# Fitting an antibody to the helical face of a DUF1657 domain-containing protein

This site asks a binder to grip a largely polar helical surface. Lysines, glutamines, serines and acidic side chains surround a few leucines, an isoleucine and small residues such as alanine and glycine. The chemical problem is to cover the nonpolar patches while giving their polar neighbours suitable partners.

The target is a DUF1657 domain-containing protein, or one domain of it: MTVQSDLKKALASAQSALGSYSTFAESTQDQSAKQMFQQMAQDMQRHIDQLNSRLSYIEKNNPLNQQ

The starting binder is an antibody Fv: VH: QVQLVQSGAEVKKPGSSVKVSCKASGGSIIDDAISWVRQAPGQGLEWMGWIIPYVSNTNYAQKFQGRVIITADESSNTAYMELNSLKSEDTAVYYCAKMATYIIDGDSSTTVWALDIWGQGTMVTVSS VL: DIVLTQTPLSLPVSLGDQASISCRSSQSLLDSNGNTFFHWYLQKPGQSPKLLIYKVSNRASGVPDRFSGSGSGTDFTLKISRVEAEDLGVYFCSQNRQPPRTTFGAGTKLELK

The predicted pose of the binder on its target:
């Protein structure tokens, strides 16, 4: 497995978790749990930002992608 | 550039189901999330849900939970949206759209969540 | 439930006019990471929507510089410095405060007088 393949899998997993936490935050009526899920979604957004940054760097610096 | 081409218009009776296809070309469907958005005649846009094809994970708007099924098939490079128990108020144009999670801006990237590539739309008419 | 309210709903113009469209959010769109996921789309007659401005003020690829977006928090504005015929259509604002969840404004129709 390449580093790029691992990062793509990690990104998909983080996006899936983000979607779940966003859905749980919307549907839960317990305000403490709602705030927890909102915070967990924001944490996942930071993970997604890191993965996107690394993936875009790899894509920009791969000679085959620059053709 | 990625292009999304949708299946043709459909006329359905109340209580039936519809399944709209969204085929990608010029890129792989697996690389980004696919959202479905509808537009009733003379009305605005309504997000229905999305799929992350790489892991086949979906999230639906609460309004459609239990009635909508979004799937993707990597081998055919196609996403699908199925809406069950159709009513006349489901008459709309249905769009698939690729949700860009980032855009590269010079030497950096920025996370976006915008719908940057849209299919041409599929009119679904529900009438008796 | 974040509601986006666009004003005006209809904006009649002459070609060459400056146009301004407002979008107000029921909640702040500034998240705890400092992002504002707020976008503008243009839907020309008979076409699907097209991304115009992303993250408040960034023009999408191919969008002319006569389009500019601004705003923060709850109040956002799209300006067109000199309206051209190709700019006619319906403009939608959108938000992703809780991605991937998306809501849209009702639209502003830019049309000739």

Heavy and light chain residues carry the prefixes H: and L:, target residues carry none, and numbering runs sequentially along each chain. All structures and binding changes here are computed, with nothing measured in the lab. Each design is built on the baseline, the best design so far, and compared with it.

## Design 1: H:S108F, H:S109A and L:N33L

H:S108 grazes K60, H:S109 hydrogen-bonds to S56, and L:N33 in CDR-L1 hydrogen-bonds to Q42 and R46. As a result of these mutations, predicted affinity is lost. H:F108 finds no lasting partner, H:A109 makes only faint contact, and L:L33 rests against Q45 and R46. Giving up hydrogen bonds at two positions is a plausible cost.

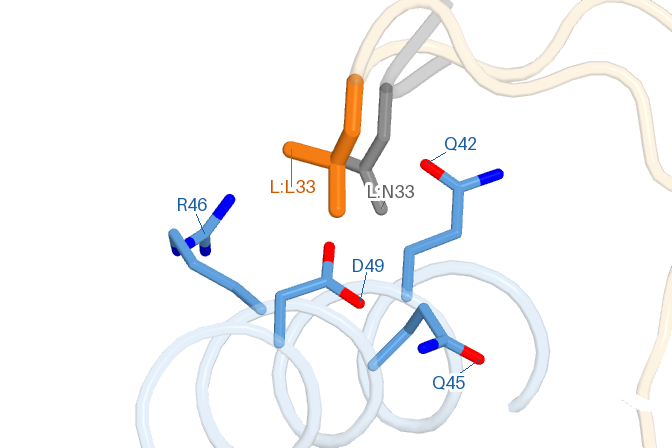
L:N33L beside Q42, Q45, R46 and D49, with the old side chain gray, the new one orange and target residues blue. Throughout, dashed lines are the polar contacts of just the one model drawn; only those that persist from model to model count as bonds in the text.

## Design 2: H:I52L, H:Y54F and L:D31N

In CDR-H2, H:I52 lies against A12, Q15 and S16, and H:Y54 against K8, K9 and A12. L:D31 touches Q42. With these mutations, the binder likely ranks far below the baseline. No reliable pose emerges, so the contacts cannot show why three conservative changes cost so much.

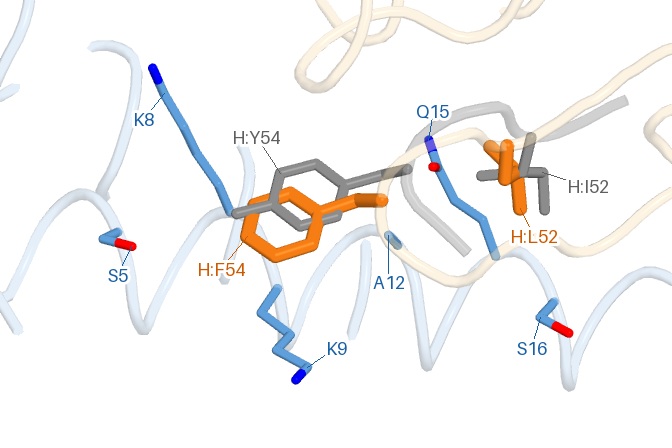
H:Y54F and H:I52L near K8, K9, A12, Q15 and S16.

## Design 3: L:N33F and L:Q98G

L:N33 bonds to Q42 and R46, while L:Q98 in CDR-L3 skims S22 and Q38. Predicted binding moves sharply downward, and the placement on the target becomes uncertain. Phenylalanine cannot make asparagine's hydrogen bonds and glycine may loosen the loop, but neither effect is isolated.

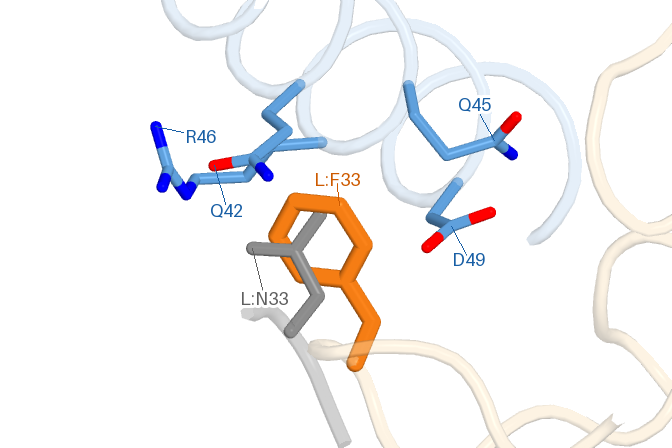
L:N33F near Q42, Q45, R46 and D49.

## Design 4: H:V55T

H:V55 in CDR-H2 sits against A12. It would seem that H:V55T leaves predicted affinity higher, and this becomes the baseline. Threonine keeps the A12 contact and hydrogen-bonds to S16, probably because it offers a hydroxyl within valine's branched shape. Elsewhere, H:T101 gains a hydrogen bond to N52.

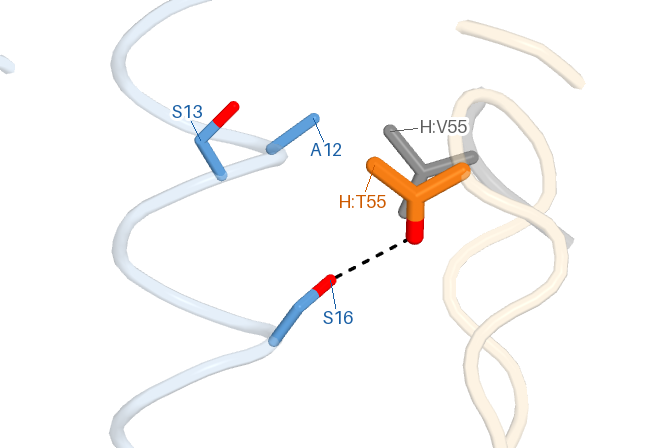
H:V55T beside A12, S13 and S16.

## Design 5: L:D31F

L:D31 now only brushes Q42 and Q45. The L:D31F variant is expected to be less able to bind. The ring makes little contact with Q45, and nearby L:N33 loses its hold on R46 and the Q42 backbone. The aspartate may matter more for arranging CDR-L1 than for touching the target.

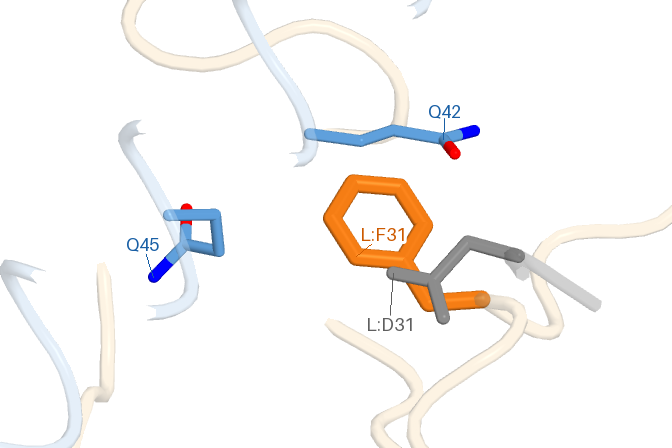
L:D31F near Q42 and Q45.

## Design 6: H:A33I and H:T101N

H:A33 in CDR-H1 has no lasting target contact, and H:T101 in CDR-H3 hydrogen-bonds to N52. With both mutations, the modelled binder holds the target more firmly, and the pair carries forward. H:I33 reaches Q15. H:N101 touches L11, hydrogen-bonds to Q15 and keeps a backbone bond to N52. Engaging Q15 with both a nonpolar and a polar partner may explain the gain, though the credit cannot be divided.

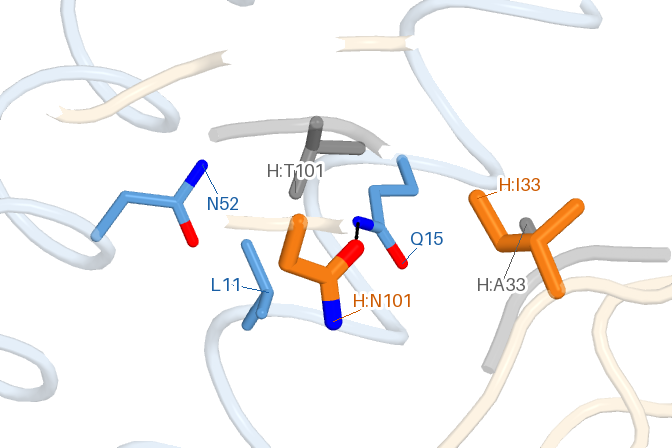
H:T101N and H:A33I near L11, Q15 and N52.

## Design 7: H:Y102W

H:Y102 in CDR-H3 lies along N52, L55 and S56 and hydrogen-bonds to E59. H:Y102W brings a loss of predicted affinity. Tryptophan keeps those partners, but other heavy chain contacts with K8, G19 and S56 disappear. The larger ring may shift the overall fit.

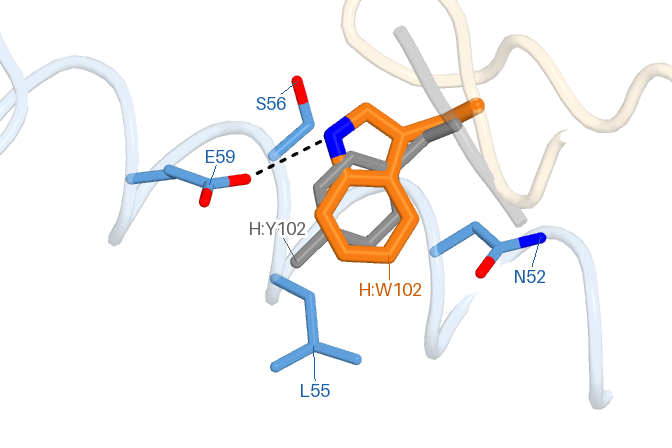
H:Y102W beside N52, L55, S56 and E59.

## Design 8: H:Y54K, H:N101D and L:N35T

H:Y54 covers K9 and A12, H:N101 engages L11, Q15 and N52, and L:N35 hydrogen-bonds to D49. This variant likely ranks far below the baseline as a binder, and its binding arrangement is unresolved. A lysine beside K9 and an acid beside L11 could both be unfavorable, but that is inference alone.

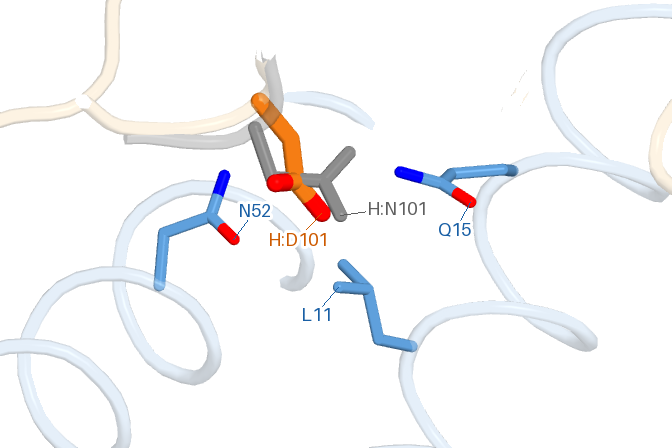
H:N101D near L11, Q15 and N52, with the variant laid onto the earlier design's pose.

## Design 9: H:T110I and L:N35Y

H:T110 bonds to the D49 backbone and touches N52 and S53, while L:N35 also bonds to D49. The predicted direction for binding is downward. L:Y35 keeps a D49 bond and adds contact with Q45, but H:I110 disengages, and heavy chain contacts with K8 and G19 lapse. These losses appear to outweigh the light chain's gains.

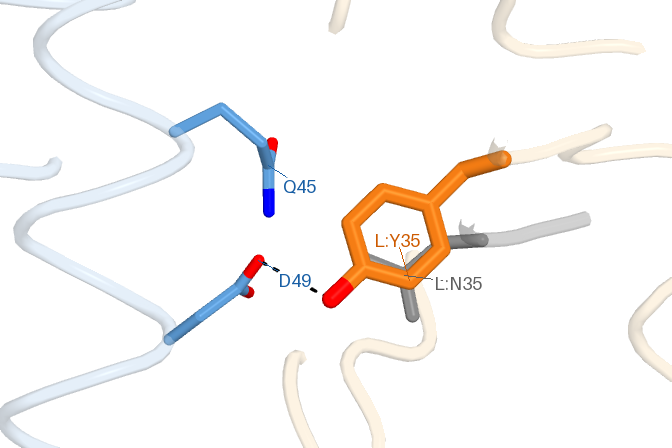
L:N35Y beside Q45 and D49.

## Design 10: H:D31Y, H:S108N and L:P100L

H:D31 forms a salt bridge with K8, H:S108 has no stable partner, and L:P100 in CDR-L3 touches G19. These mutations appear to leave computed affinity higher, and all three join the baseline. H:Y31 spreads across K8, K9 and A12, L:L100 meets Q15 and L18, and H:N108 just grazes K60. Broader nonpolar coverage, including the lysines' carbon chains, plausibly repays the lost salt bridge, although no mutation is tested alone.

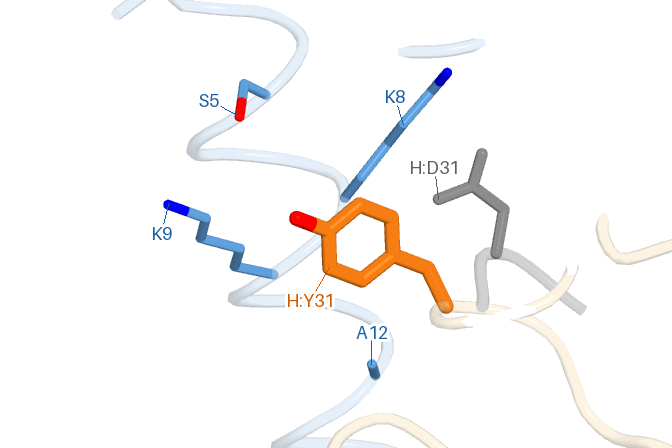
H:D31Y near S5, K8, K9 and A12.

## Design 11: H:Y31H, H:N59V and H:W113D

H:Y31 covers K8, K9 and A12, and H:N59 bonds to T23. H:W113 in CDR-H3 lies against L18, Q45 and I48 and bonds to Q15. The variant is predicted to be less able to bind. H:H31 keeps the same partners, H:V59 trades T23 for G19, and H:D113 only skims N52. Uncovering the hydrophobic patch under the tryptophan is the likeliest cost, though it is not isolated.

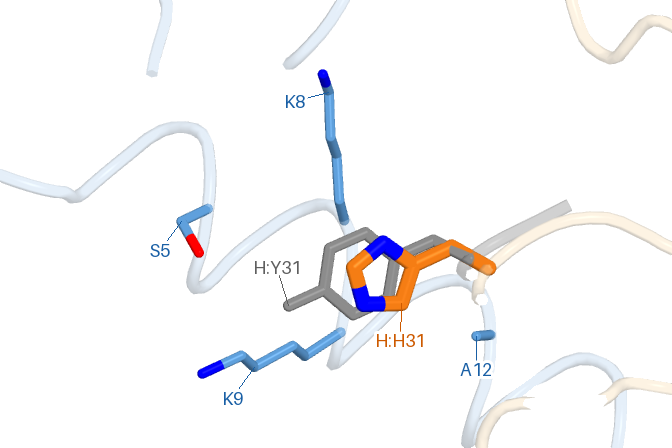
H:Y31H near S5, K8, K9 and A12.

## Design 12: H:I52W, H:N57R and H:Y102K

H:I52 contacts A12, Q15 and S16, H:N57 bonds to S16 and S20, and H:Y102 spans N52, L55, S56 and E59. With these mutations, the binder is expected to hold the target far less firmly. No trustworthy pose remains to explain why. Two large side chains may crowd the helix around S16, and the chance to pair lysine with E59 does not rescue the combination.

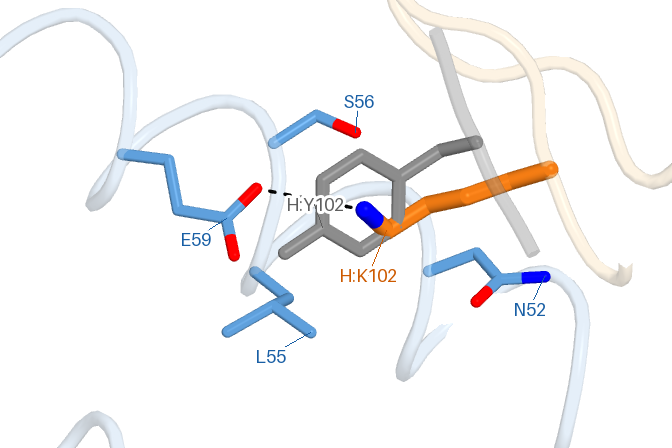
H:Y102K near N52, L55, S56 and E59.

## Design 13: H:Y54E

H:Y54 rests on K9 and A12. As a result of H:Y54E, modelled affinity falls. Glutamate hardly reaches either residue and forms no salt bridge with K9, while H:N57 loses its bonds to S16. Covering this spot seems to matter more than offering an opposite charge.

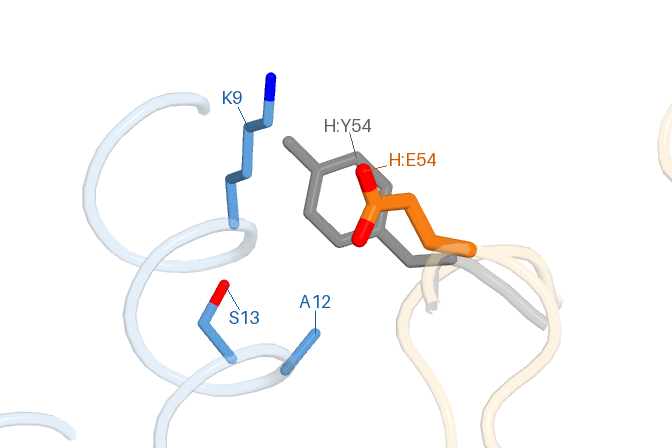
H:Y54E near K9, A12 and S13.

## Design 14: H:I52Q, H:N101H and H:T110L

H:I52 touches A12, Q15 and S16, H:N101 engages L11, Q15 and N52, and H:T110 now has no regular partner. With these mutations, predicted binding ranks far below the baseline. H:Q52 retains only A12, H:H101 keeps asparagine's contacts, and H:L110 stays unengaged. The H:W113 bond to Q15 and the L:N35 bond to D49 also go. A poorer fit around Q15 may contribute, but the contacts do not fully explain so large a drop.

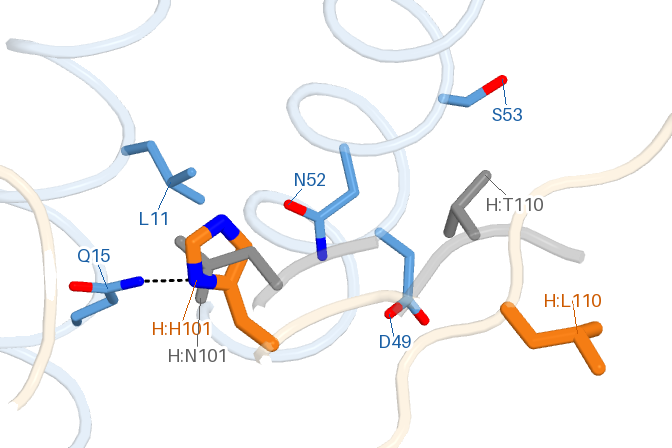
H:N101H and H:T110L near L11, Q15, D49, N52 and S53.

## Design 15: L:S32T, L:N33T and L:N35D

L:S32 bonds to Q42 and L:N35 to D49, while L:N33 now only brushes the target. Predicted binding moves in no clear direction, so the baseline stays. L:T32 leans against Q42, L:T33 remains marginal, and L:D35 puts a negative charge near D49. The contacts do not explain why this costs so little, though CDR-L1 may bear little of the load by now.

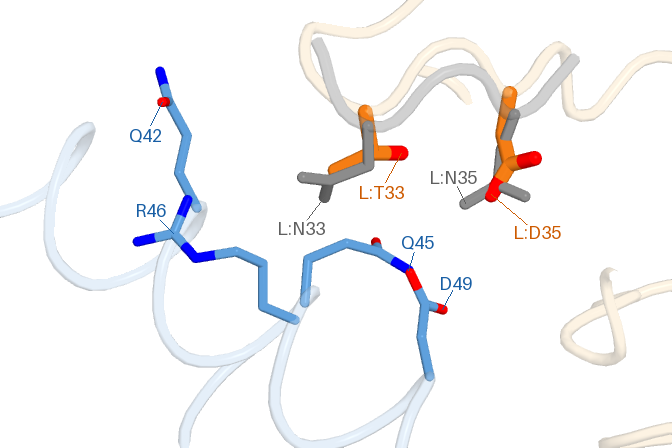
L:N33T and L:N35D near Q42, Q45, R46 and D49.

## Design 16: H:I52N

H:I52 lies against A12, Q15 and S16. It would seem that H:I52N leaves predicted affinity lower. Asparagine hydrogen-bonds to S16 and the A12 backbone, yet H:Y31 loses A12, H:I33 loses Q15 and H:W50 loses G19. Isoleucine's shape probably helps seat its neighbours, which fits the poorer predictions for every variant that replaces it.

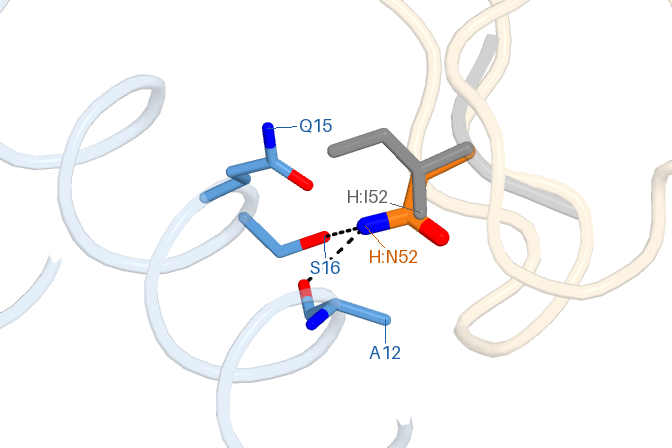
H:I52N beside A12, Q15 and S16.

## The best design

Design 10 is the best overall, carrying H:D31Y, H:A33I, H:V55T, H:T101N, H:S108N and L:P100L. It is predicted to bind far better than the starting Fv, and its interface is modelled with confidence.

Its sequence is: VH: QVQLVQSGAEVKKPGSSVKVSCKASGGSIIYDIISWVRQAPGQGLEWMGWIIPYTSNTNYAQKFQGRVIITADESSNTAYMELNSLKSEDTAVYYCAKMANYIIDGDNSTTVWALDIWGQGTMVTVSS VL: DIVLTQTPLSLPVSLGDQASISCRSSQSLLDSNGNTFFHWYLQKPGQSPKLLIYKVSNRASGVPDRFSGSGSGTDFTLKISRVEAEDLGVYFCSQNRQPLRTTFGAGTKLELK

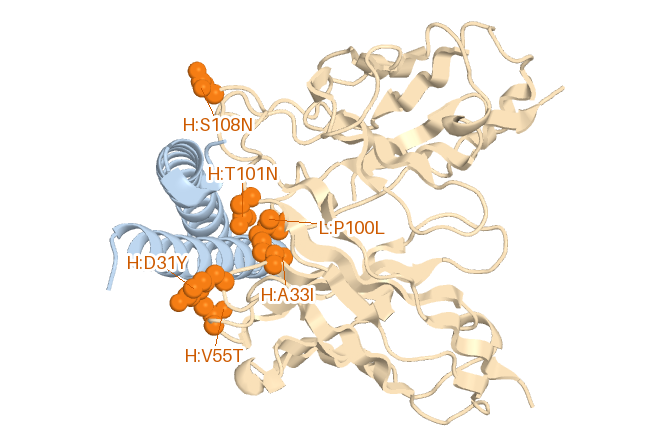
The whole final complex, with the target pale blue, the binder pale orange and side chains that differ from the start as orange spheres.

## What this target wants

The predictions favor close coverage of the helix from K8 to G19. That means aromatic rings at H:31 and H:54 over the lysines and A12, isoleucines at H:33 and H:52 by Q15, and leucine at L:100 by L18. On the other helix, they favor tyrosine at H:102 along L55, with tryptophan at H:113 spanning I48 and L18.

Compact polar side chains complete the fit: threonine at H:55 and asparagine at H:57 for S16, and asparagine at H:101 for Q15. Single mutations support the choices at H:52, H:54, H:55 and H:102, while the others rest on combined changes and modelled contacts.

The predictions disfavor trading the packing at H:52 or H:54 for polarity or charge, and enlarging H:102 to tryptophan. CDR-L1 tolerates a set of small polar swaps, but every design that puts an aromatic ring or leucine at L:31, L:33 or L:35 is predicted to bind less well.